The target is a TrmB family transcriptional regulator from the DPANN group: MSLNPYERAILSVLLNSRRSLTTGEIAERSRISWNTAEKYLKYLMERGWVKRSQWGSRYYWKAIVKHRY

The starting antibody Fv, with residues numbered sequentially along each chain and marked HC (heavy) or LC (light) to distinguish them from the target's, is: VH: QVQLVQSGAEVKKPGASVKVSCKASGYTFTDYSMHWVRQAPGQGLEWMGTIYPLYGIINYAQKFQGRVSMTRDTSTSTVYMELSSLRYEDTAVYYCARNDYEDDDDDFERKWGGLQYWGQGTLVTVSS VL: QSVLTQPASVSGSPGQSITISCTGTSSNVGSDDYVSWYQQHPGKAPKLMIYEVSERASGVSSRFSGSKSGNTASLTISGLQAEDEADYYCFSKAENYTNVFGGGTKLTVL

All structures and binding changes here come from computer predictions rather than laboratory measurements.

Step 1 makes HC Y101R in CDR-H3 and LC K93Q in CDR-L3. The tyrosine lies against V65, its backbone hydrogen-bonded to K66, while the lysine grazes N16. Predicted affinity is higher, and this design becomes the reference. The arginine keeps only the V65 contact and the glutamine has no stable partner, but HC Y52 and HC N59 now engage N16. The benefit may be indirect, and neither change can be credited alone.

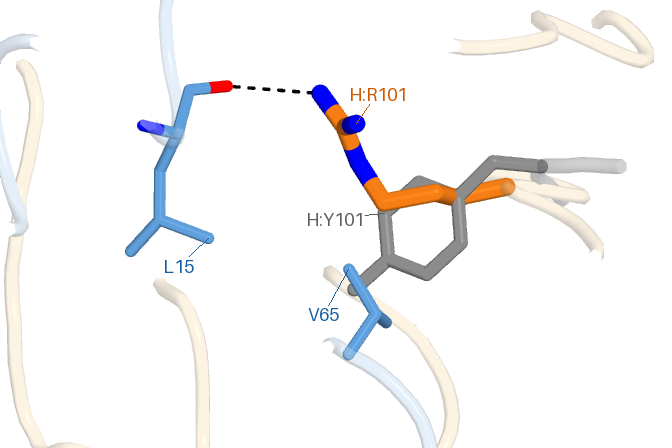
HC Y101R beside L15 and V65, with the old side chain gray, the new one orange and target residues blue. These views use one predicted model apiece and draw its polar contacts as dashes; only those that persist from model to model count as bonds in the text.

Step 2 combines HC I57F in CDR-H2 with HC F108I and HC R110Q in CDR-H3. The isoleucine rests on helix residues R8, L11, S12 and L15, and the phenylalanine on strand residues including W55 and Y60. The arginine touches R18, K62 and A63. This variant scores far below the reference. No reliable complex emerges, perhaps because several anchors are disturbed together.

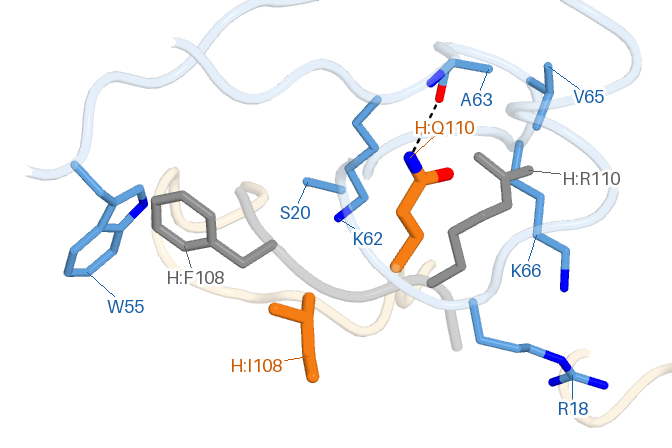
HC F108I and HC R110Q with R18, S20, W55, K62 and A63.

In step 3, HC D104I replaces a CDR-H3 aspartate that only brushes K62. The modelled interaction gets much weaker. The isoleucine's backbone bonds to K62, but HC E109 loses its bond to that residue and HC R110 trades A63 for L15. A branched hydrophobic residue may rearrange this acidic loop.

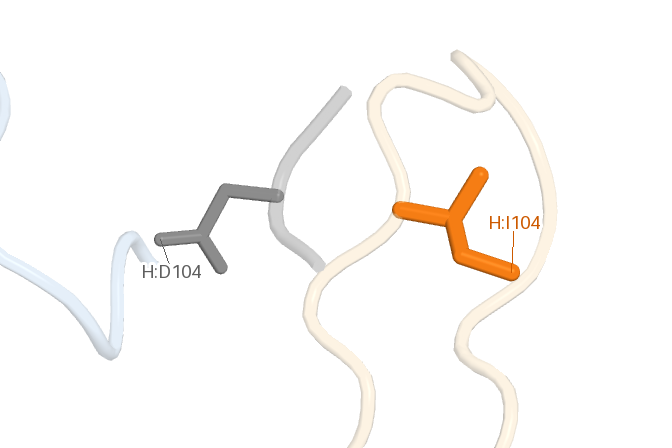
HC D104I, with the old binder overlaid on the new pose.

Step 4 tests HC Y55L in CDR-H2. The tyrosine fills a hydrophobic patch of M1, L3, L11, L15 and W49, and hydrogen-bonds to the backbone of W49 and I64. The change is predicted to be deleterious. Leucine reaches only L3 and W49, suggesting that the patch needs a larger side chain.

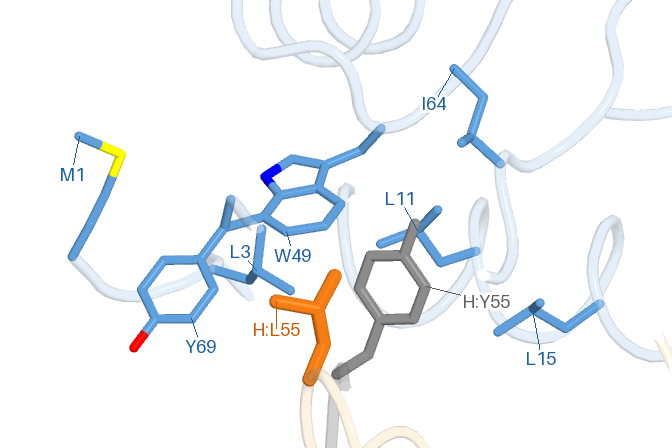
HC Y55L among M1, L3, L11, L15, W49 and I64.

Step 5 replaces the same tyrosine through HC Y55F and adds LC N28D at a CDR-L1 position with no lasting target contact. Predicted affinity is essentially unchanged, and the reference stays. Phenylalanine gives up the hydroxyl's bonds but covers most of the patch, so the ring seems to matter most in this setting. The aspartate finds no partner.

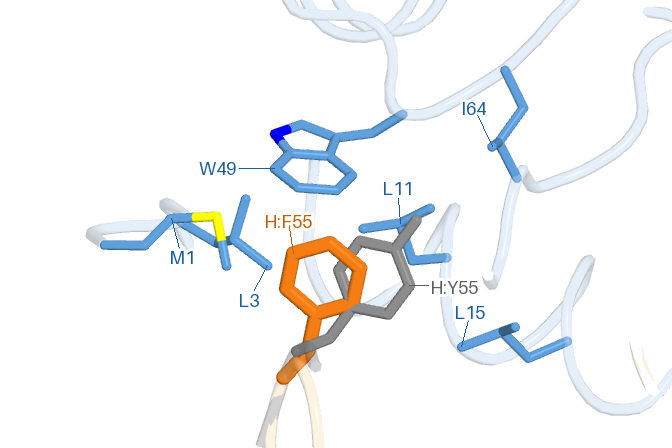
HC Y55F among M1, L3, L11, L15, W49 and I64.

Step 6 pairs HC I57T with HC R110N, altering the isoleucine on the target helix and the arginine spanning R18, K62 and A63. The pair scores far below the reference, and the model cannot place the antibody with confidence. Shorter polar side chains probably cover these surfaces poorly, although their separate effects are unknown.

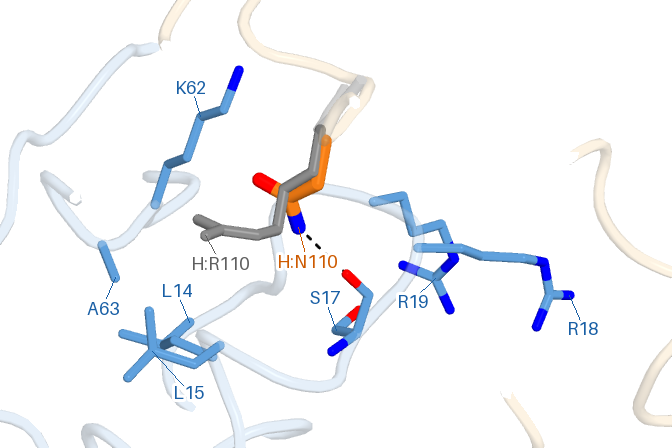
HC R110N near R18, K62 and A63.

Step 7 introduces LC S31L in CDR-L1, where serine skims R18. The modelled interaction gets weaker. Leucine makes no persistent contact, while HC Y55 loses L3 and HC N59 loses its packing on N16. The local contacts do not explain these distant losses.

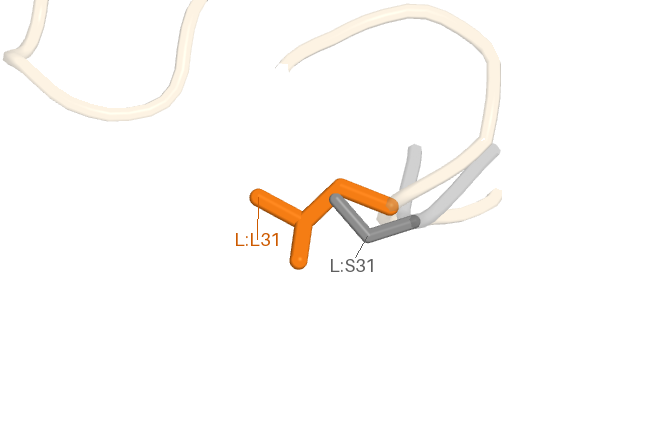
LC S31L, with the old binder overlaid on the new pose.

Step 8 makes HC E109F and HC R110E in CDR-H3. The glutamate's backbone bonds to K62, and the arginine pairs backbones with R18 and bonds to the backbone of A63. Predicted affinity is lower. The phenylalanine adds contact with R19 and the new glutamate forms a salt bridge with K62, but the A63 bond disappears. Complementary charge may not make up for arginine's reach and hydrogen-bond donors.

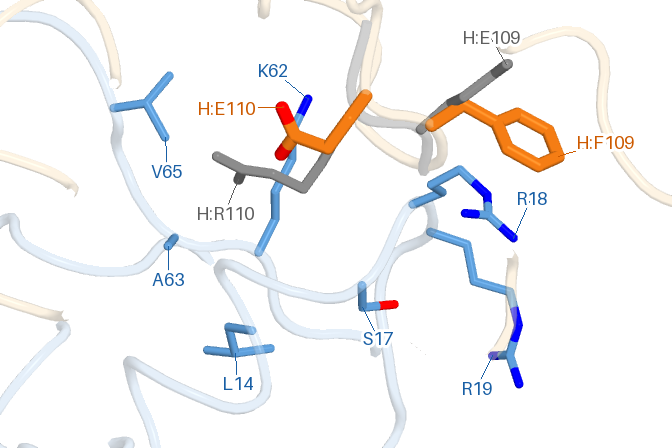
HC E109F and HC R110E near R18, R19, K62 and A63.

In step 9, HC L54T replaces a CDR-H2 leucine resting on H67. The change is predicted to be neutral and is not kept. Threonine bonds to the backbone of V65 instead, apparently trading one modest contact for another.

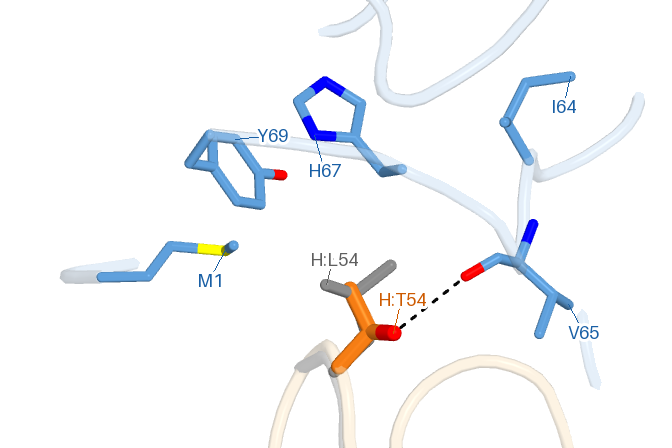
HC L54T near V65 and H67.

Step 10 combines HC Y52V and HC N59H in CDR-H2. Both original residues hydrogen-bond to N16, and the tyrosine also lies against L15 and bonds to its backbone. The variant scores below the reference. Valine still touches L15, and histidine leans on N16 while bonding to S12. The new bonds seem insufficient to offset the lost ring and the bonds to L15 and N16.

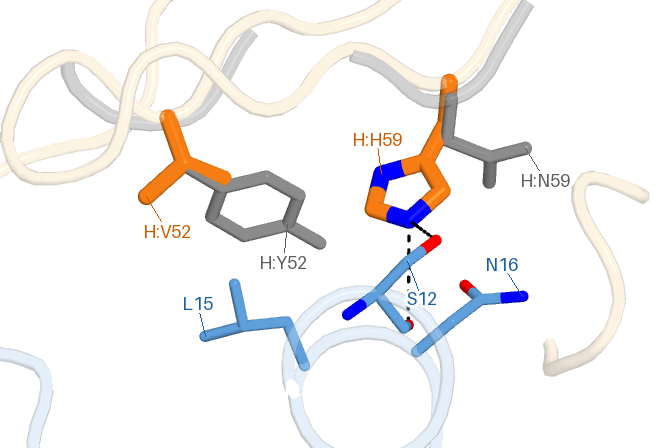
HC Y52V and HC N59H beside S12, L15 and N16.

Step 11 revisits the leucine on H67 with HC L54F. The modelled interaction gets much stronger, making this the new reference. The ring reaches M1 and W49 as well as H67, and neighboring HC Y55 now touches and hydrogen-bonds to H67. A broad aromatic face probably fills this edge of the hydrophobic patch better than leucine or threonine.

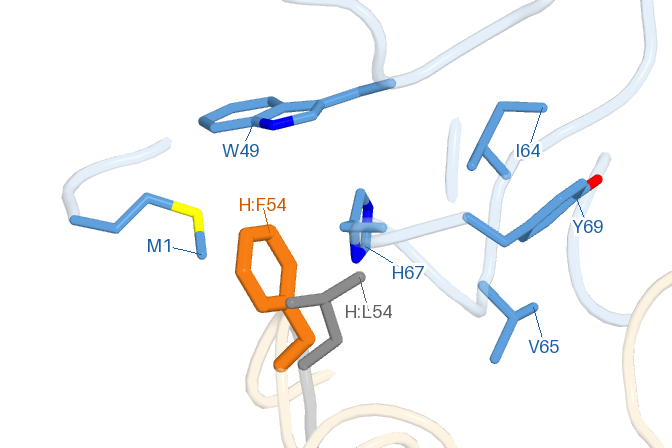
HC L54F among M1, W49 and H67.

Step 12 makes HC F54L, HC W112V in CDR-H3 and LC Y34L in CDR-L1. The phenylalanine covers M1, W49 and H67, the tryptophan touches N16 and R18, and the tyrosine also meets R18. Predicted affinity is much lower. Valine loses contact, and both HC L54 and HC Y55 lose H67, though LC L34 keeps R18. Undoing step 11 likely contributes, and the other changes may add to the cost.

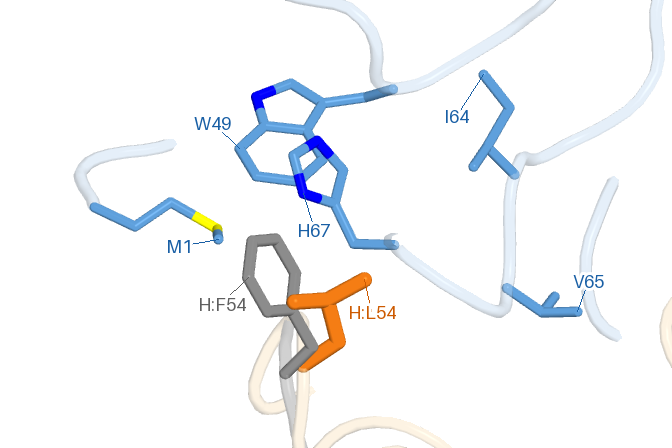
HC F54L among M1, W49 and H67.

Step 13 brings together HC Y52W and HC G56D in CDR-H2 and LC Y97N in CDR-L3. The HC tyrosine touches L15 and V65, the glycine's backbone bonds to R8, and the LC tyrosine rests on N16. The combination is predicted to be beneficial and becomes the reference. Tryptophan spans L15 and N16, aspartate retains the backbone bond, and asparagine leaves the interface. The larger ring or the acid near R8 could help, but neither is isolated.

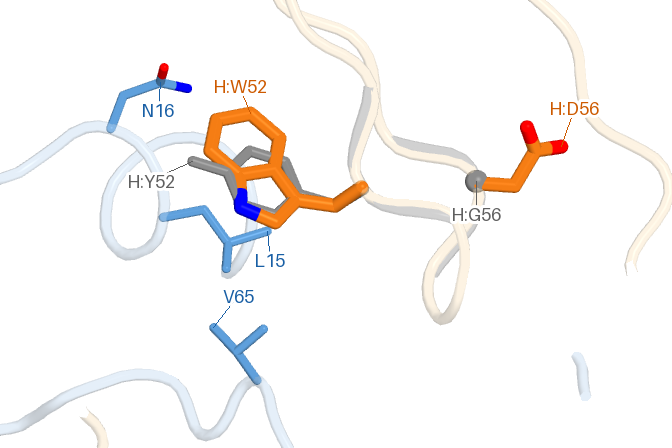
HC Y52W and HC G56D with L15, N16 and V65.

Step 14 tests HC D31S in CDR-H1 with HC E109W. The aspartate touches K66, and the glutamate's backbone bonds to K62. The design scores level with the reference, which is retained. Serine adds a bond to the backbone of H67 and tryptophan reaches R19, but HC Y32 loses K66 and HC F108 loses S53. Gains and losses may cancel.

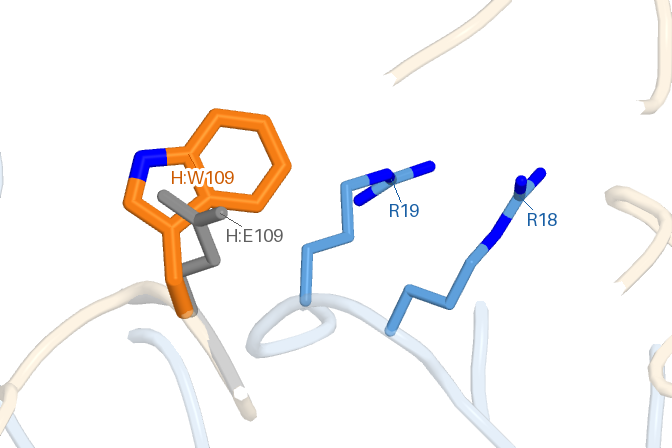
HC E109W beside R18 and R19.

Step 15 tries HC Y55F alone, now that the tyrosine bonds to H67 as well as the backbone of W49 and I64. The modelled interaction gets weaker. The ring keeps most of its packing but loses those bonds, and HC D107 loses its salt bridge with K51. The hydroxyl may matter more with H67 engaged, although the accompanying LC change in step 5 clouds the comparison.

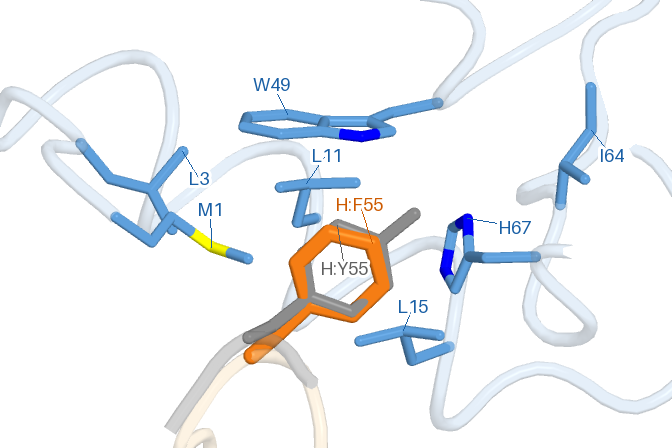
HC Y55F near L11, L15, W49, I64 and H67.

Step 16 pairs HC F54M with HC F108I. The first ring covers M1, W49 and H67, and the second S53, W55 and Y60. Together the changes are predicted to be deleterious. Methionine misses W49, while isoleucine keeps a backbone bond to S20 but packs only against W55. Both sites plausibly prefer a flat ring.

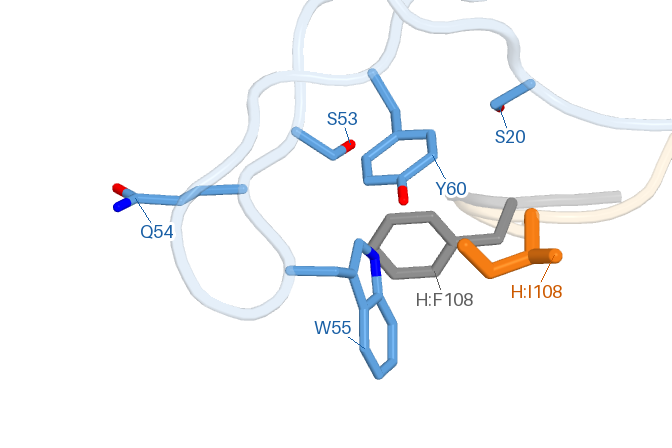
HC F108I beside S20, S53, W55 and Y60.

Step 17 makes HC D103K and HC W112H in CDR-H3, and LC E95D in CDR-L3. The aspartate's backbone bonds to K62, the tryptophan covers N16 through R18, and the glutamate forms salt bridges with R19 and R29. Predicted affinity is lower. Lysine and histidine lose contact, and the shorter acid exchanges its salt bridges for bonds to S17 and R18. Lost packing and a poorer charge match could both contribute.

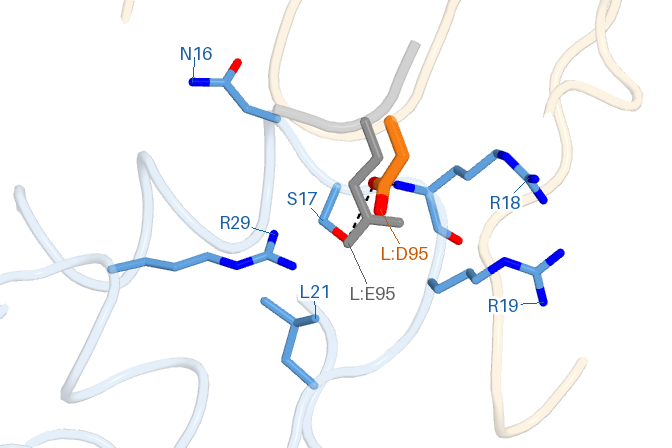
LC E95D near S17, R18, R19 and R29.

The best design comes from step 13 and scores far above the start, with a confidently modelled interface. It carries HC Y52W, HC L54F, HC G56D, HC Y101R, LC K93Q and LC Y97N: VH: QVQLVQSGAEVKKPGASVKVSCKASGYTFTDYSMHWVRQAPGQGLEWMGTIWPFYDIINYAQKFQGRVSMTRDTSTSTVYMELSSLRYEDTAVYYCARNDREDDDDDFERKWGGLQYWGQGTLVTVSS VL: QSVLTQPASVSGSPGQSITISCTGTSSNVGSDDYVSWYQQHPGKAPKLMIYEVSERASGVSSRFSGSKSGNTASLTISGLQAEDEADYYCFSQAENNTNVFGGGTKLTVL

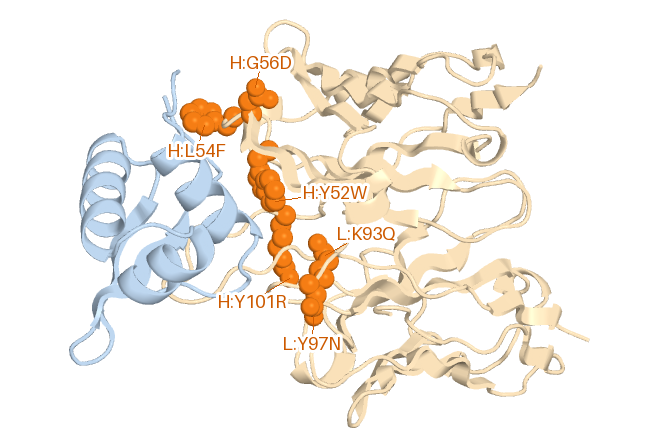
The final complex, with the target pale blue, the binder pale orange and changed side chains as orange spheres.

The predictions favor an aromatic CDR-H2 over the target's hydrophobic patch. The clearest preferences are phenylalanine at HC 54, against M1, W49 and H67, and tyrosine at HC 55, supplying both a ring and a hydroxyl. Evidence from combined changes also supports a large ring at HC 52 and isoleucine at HC 57 on the helix.

In CDR-H3, the predictions favor keeping HC F108 against W55 and Y60, HC R110 reaching A63, and HC W112 over N16 to R18, though none was changed alone. The basic surface appears to suit the acidic stretch around HC D104 near K51 and K62, and a glutamate at LC 95 long enough to reach R19 and R29. The changes to avoid are shrinking the aromatic anchors, replacing HC I57 and HC R110 together, and putting bulky aliphatic side chains at HC 104 or LC 31.